# Fitting a minibinder to a Nudix hydrolase domain

How can a small helical protein grip a surface that mixes greasy side chains, charged groups and exposed backbone? It must cover the nonpolar parts while leaving the polar ones either wet or paired. That is the problem posed by our target, a Nudix hydrolase domain-containing protein. All structures and binding effects here come from calculation, not experiment.

Target sequence: MKRINYNDEDILDHHGVAAVIKNENGEILIQEHTKYGFWTIPVGKVKNGQDIFDGLRQEIREECNIKIEKADEIKFKKYTYNRAGNSVTVSSHLFEVKKYSGVVKNNEPEKHKQQIFLPLEKIKQLPYLSDLTLLYLDILGFKETRISLI

Starting binder, 94 residues in four helices: SEEEARYRAELRALLEELNELIEERPDESVEERIERHRRQLEVAERIIEILKQMDVPEATLEELESLYEAARESRFSRDFMAMFNNALVDYLEQ

Every substitution is in the binder. Each variant is built from, and compared with, the best design so far, and only improvements carry forward.

## L15R + E63R

L15 in helix 1 touches target M1. E63 in helix 3 forms a salt bridge with target R83 and a hydrogen bond to the target's A84 backbone. What do arginines do here?

Prediction: The variant comes out behind, with no reliable placement on the target. Putting a positive charge beside target R83 is a plausible cause.

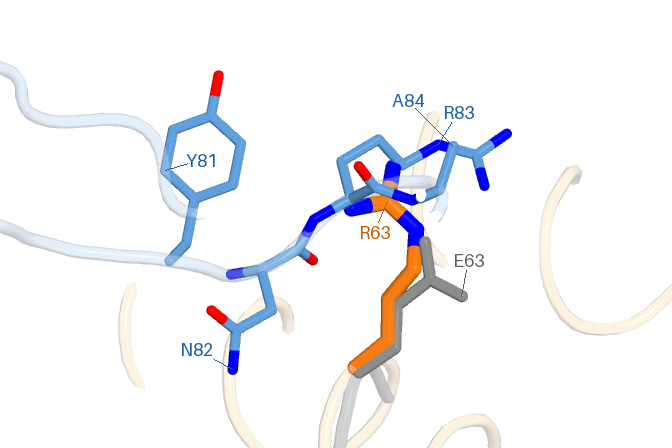
E63R laid onto the earlier pose near target R83 and A84, with the old side chain gray, the new orange and target residues blue. Only one of the repeated predictions is pictured each time, with dashes for its possible hydrogen bonds; the description keeps to bonds found in a majority of the models.

## R12K + V30F

R12 in helix 1 meets target M1, while V30 in helix 2 rests against target G37 and Y128. How do lysine and phenylalanine compare?

Prediction: The result is about level. K12 still meets target M1, and F30 finds no steady partner, suggesting that valine's contacts are dispensable.

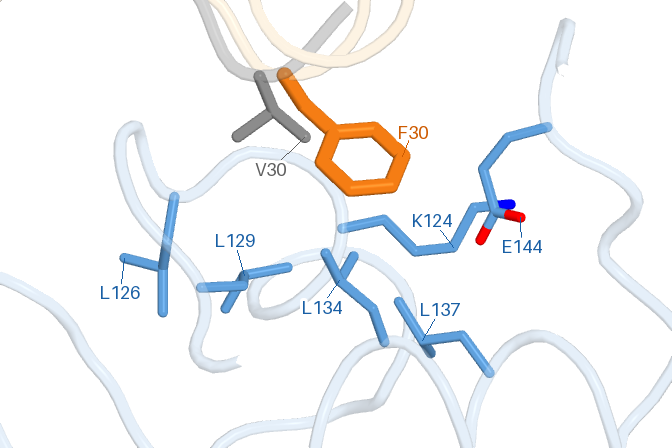
V30F, with the old binder laid onto the new pose, among target L126, L129 and L134.

## R12Y + M83H

R12 touches target M1, and M83 in helix 4 lies among target Y6, I11, Y81 and R83. What if both become rings?

Prediction: Little changes. Y12 keeps the contact, while H83 touches target Y6, D10 and R83. Both positions appear to allow some variation.

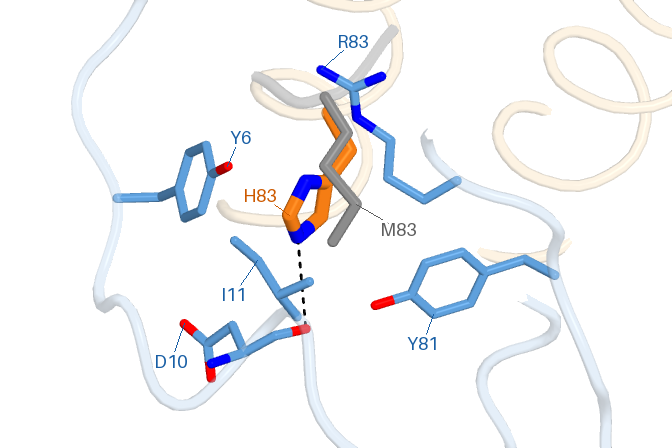
M83H with target Y6, D10, I11, Y81 and R83.

## M83R + N85Y

M83 occupies that same cluster. Nearby, N85 touches target I4 and hydrogen-bonds to the target's K2 backbone. How do arginine and tyrosine fare?

Prediction: The calculation disfavors them and yields no convincing complex. The new arginine may repel the target's R83, or tyrosine may forfeit the backbone bond.

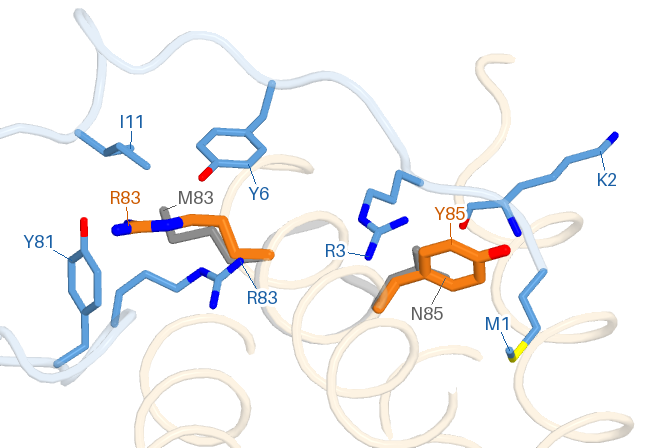
M83R + N85Y laid onto the earlier pose near target K2, Y6, Y81 and R83.

## F76L + A87L

F76, in the loop before helix 4, contacts target I11 and V90. A87 in helix 4 grazes target R83. Does leucine at both sites matter?

Prediction: The pair is roughly neutral. L76 only brushes target I150, L87 has no stable contact, and binder E63 and D90 lose their salt bridges to target R83. The contacts do not explain this tolerance.

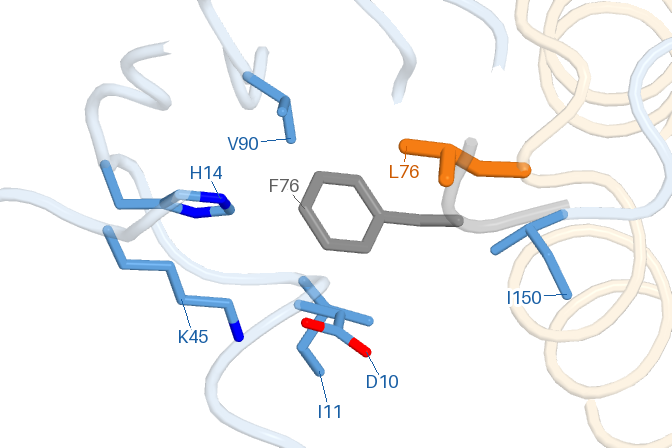
F76L with target I11, V90 and I150.

## I22M + E63S

I22 in helix 1 leans on target I4, and E63 engages target N82, R83 and A84. What follows from a flexible methionine and a short serine?

Prediction: The pair is expected to hurt, and its binding geometry is uncertain. Serine probably cannot reach glutamate's partners, though methionine may contribute.

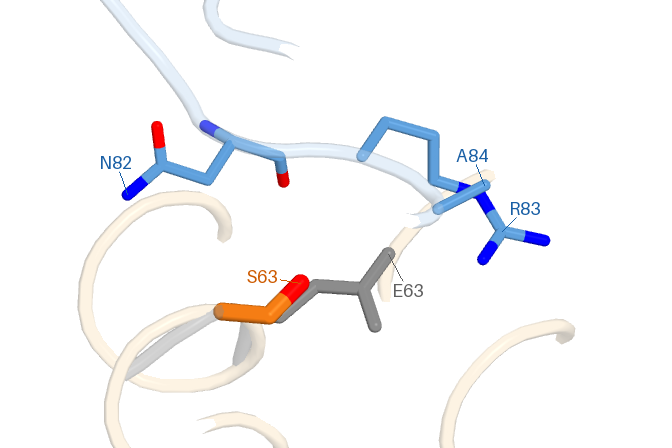
E63S laid onto the earlier pose beside target N82, R83 and A84.

## I22E + L92F

I22 contacts target I4, and L92 in helix 4 contacts target M1. What about an acid and an aromatic ring?

Prediction: This variant falls behind, without a dependable pose. A charge against nonpolar target I4 could be costly, but its effect is not isolated.

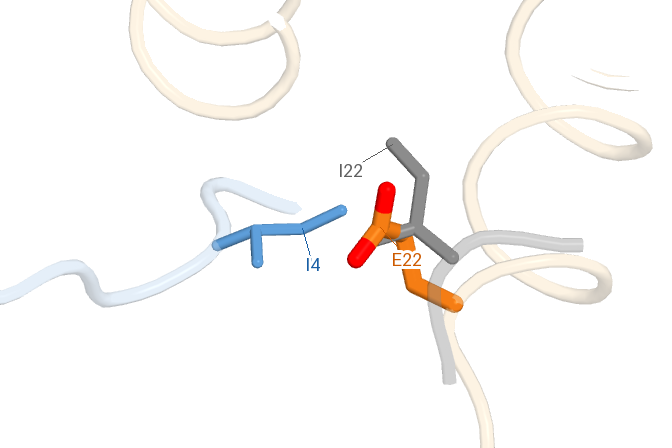
I22E laid onto the earlier pose beside target I4.

## E63L + D79E

E63 pairs with target R83. D79 in helix 4 touches target Y6 and I11, close to the target's negatively charged D10. What if one acid turns nonpolar and the other lengthens?

Prediction: The combination is disfavored and cannot be placed with confidence. Leucine cannot make glutamate's polar bonds, and E79 retains a potentially repulsive charge.

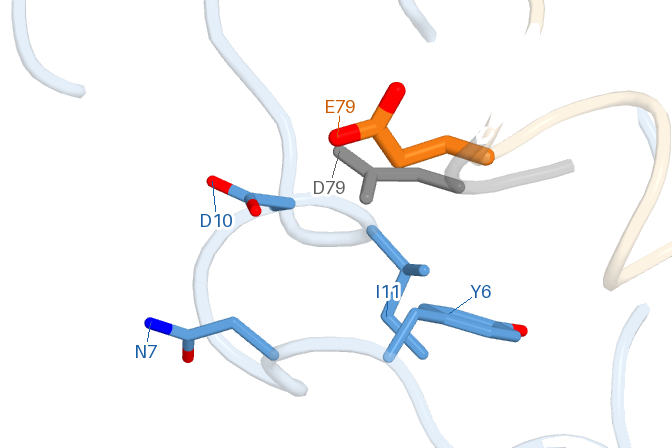
D79E with target Y6, N7, D10 and I11.

## R78G

R78 in helix 4 hydrogen-bonds to the backbone of target N5. What happens without its side chain?

Prediction: Glycine comes out ahead and is kept. It makes no steady contact itself, but binder E31 now reaches target Y128, and binder A70 reaches target Y79 and Y81. The binder may be settling differently.

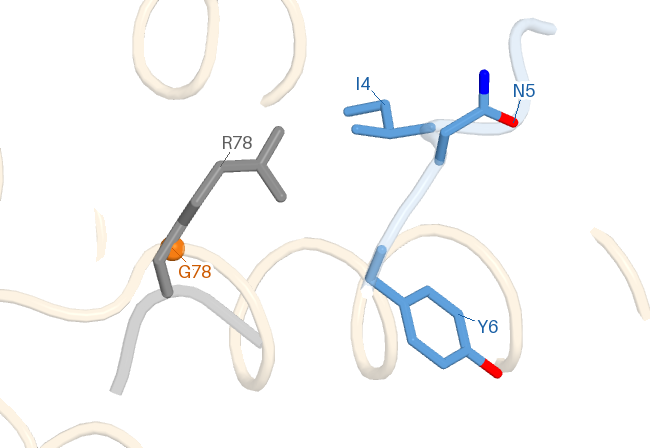
R78G with target I4, N5 and Y6.

## E63S + F76L

E63 still engages target N82, R83 and A84, while F76 now touches target F38 and I150. How do serine and leucine behave together?

Prediction: They come out far behind, with no trustworthy pose. Every variant replacing E63 has lost ground, which implicates that position, although none changes it alone.

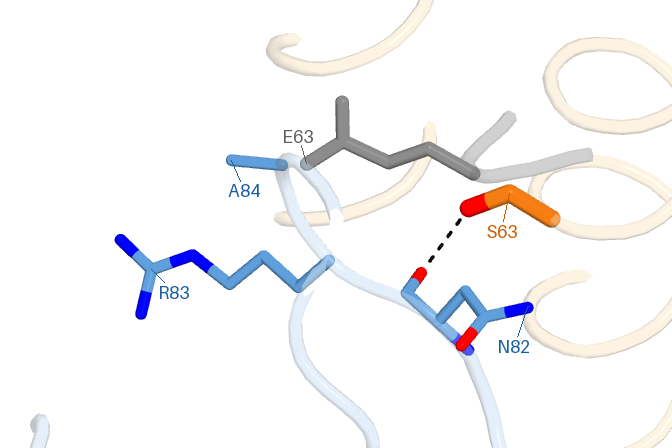
E63S with target N82, R83 and A84.

## I22V + I34H

I22 meets target I4, and I34 in helix 2 lies against target Y128 and L149. What do a smaller branch and a polar ring bring?

Prediction: The calculation favors the pair, and both carry forward. Each keeps its partners, while binder E73 and R75 gain backbone hydrogen bonds to target Y79 and D131, respectively. Some other contacts disappear, so the benefit may reflect an overall adjustment in fit.

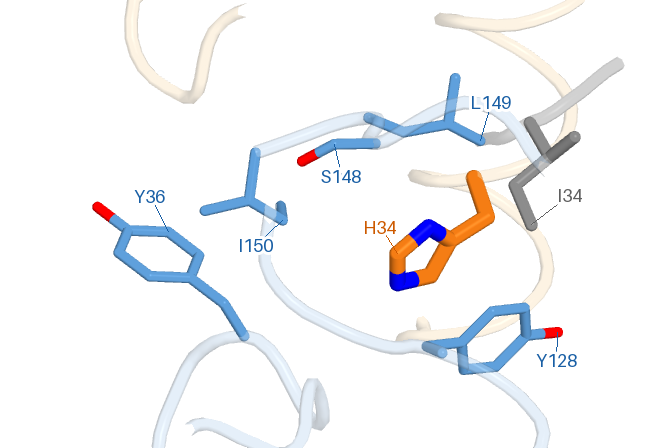
I34H with target Y36, Y128 and L149.

## E62D + A87R

E62 in helix 3 scarcely reaches target N82, and A87 only skims target R83. Do such marginal positions count?

Prediction: These substitutions are expected to hurt. Neither makes a lasting contact, but binder D79 now sits near target D10. That repulsion, or arginine approaching target R83, might be responsible.

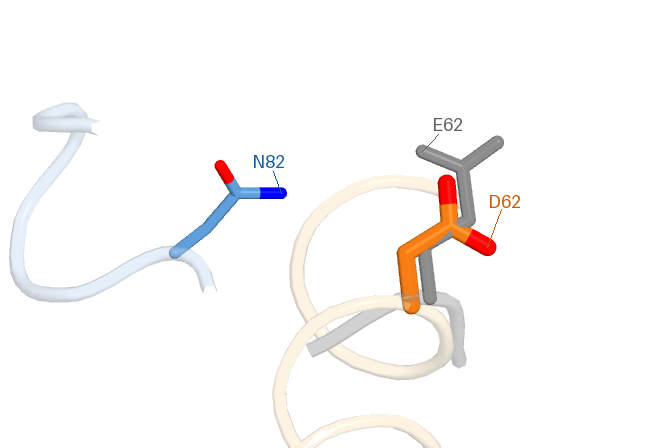
E62D beside target N82.

## L15M + M83I

L15 touches target M1, and M83 now rests on target Y6 and Y81. What does exchanging one nonpolar shape for another do?

Prediction: The variant is strongly disfavored. M15 retains target M1, while I83 keeps target Y6 but trades Y81 for I11. Binder N85 and E93 lose packing against target I4 and M1. Branched isoleucine may shift helix 4, though L15M could share the blame.

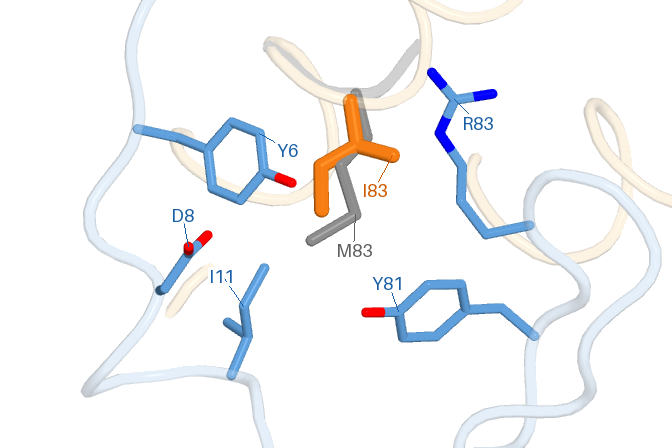
M83I with target Y6, I11 and Y81.

## E73Q + G78R

E73 in helix 3 forms a salt bridge with target K77, plus packing and a backbone hydrogen bond with target Y79. G78 has no regular partner. What if the acid becomes an amide and arginine returns?

Prediction: The pair comes out far ahead and is adopted. Q73 stays against target Y79 and makes a backbone hydrogen bond to target K77. R78 regains the target's N5 backbone, and binder S74 bonds to target Y79. Since removing R78 helped earlier, either glutamine drives the gain or arginine's value depends on its surroundings.

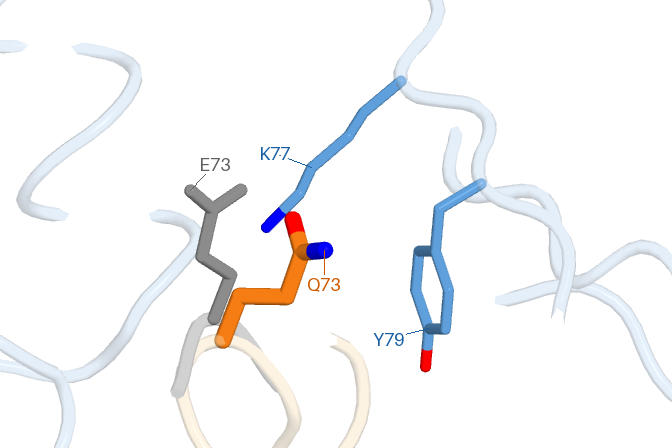
E73Q with target K77 and Y79.

## N19T + R75D

N19 in helix 1 touches target K2 and I4. Loop residue R75 lightly brushes target G16, G44, D131 and I150. What do threonine and a charge reversal do?

Prediction: They are expected to help, and both stay. T19 keeps the same partners. D75 nestles against target S130, D131 and I150, hydrogen-bonding to the target's S148 and D131 backbone. A short hydrogen-bond acceptor may suit this spot despite the neighboring acid, though the two substitutions are not tested separately.

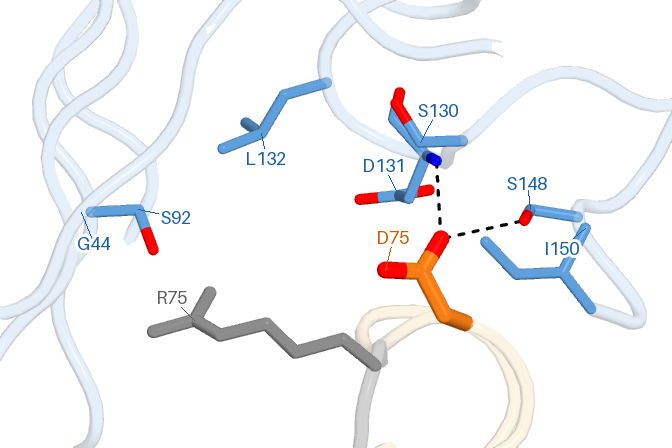
R75D with target S130, D131, S148 and I150.

## What does this target want?

The overall best design carries N19T + I22V + I34H + E73Q + R75D, with R78 restored. It comes out far ahead of the start in the prediction, with a confidently modelled interface.

Final sequence: SEEEARYRAELRALLEELTELVEERPDESVEERHERHRRQLEVAERIIEILKQMDVPEATLEELESLYEAARQSDFSRDFMAMFNNALVDYLEQ

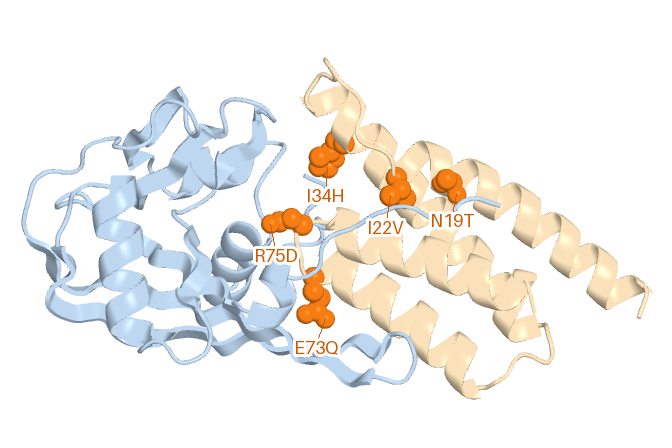
The final complex, with the target pale blue, the binder pale orange and side chains that differ from the start as orange spheres.

The predictions favor nonpolar cover for target M1 and I4, supplied by binder L15, V22, A82, V89 and L92. Alongside it, binder R78, N85 and N86 hydrogen-bond to the target's N-terminal backbone. Hydrophobic binder residues L67, F80 and M83 meet target Y81, while the binder's acids E63, D90 and E93 pair with target R83 or R3.

Elsewhere, the favored combinations put a histidine ring at binder position 34 against target Y128 and L149, a neutral amide at 73 beside target Y79, and a short acceptor at 75 near target S148. Binder position 12 appears permissive.

Judging from paired substitutions, the predictions argue against replacing E63, charging position 22, putting arginine near target R83, or using isoleucine at binder position 83.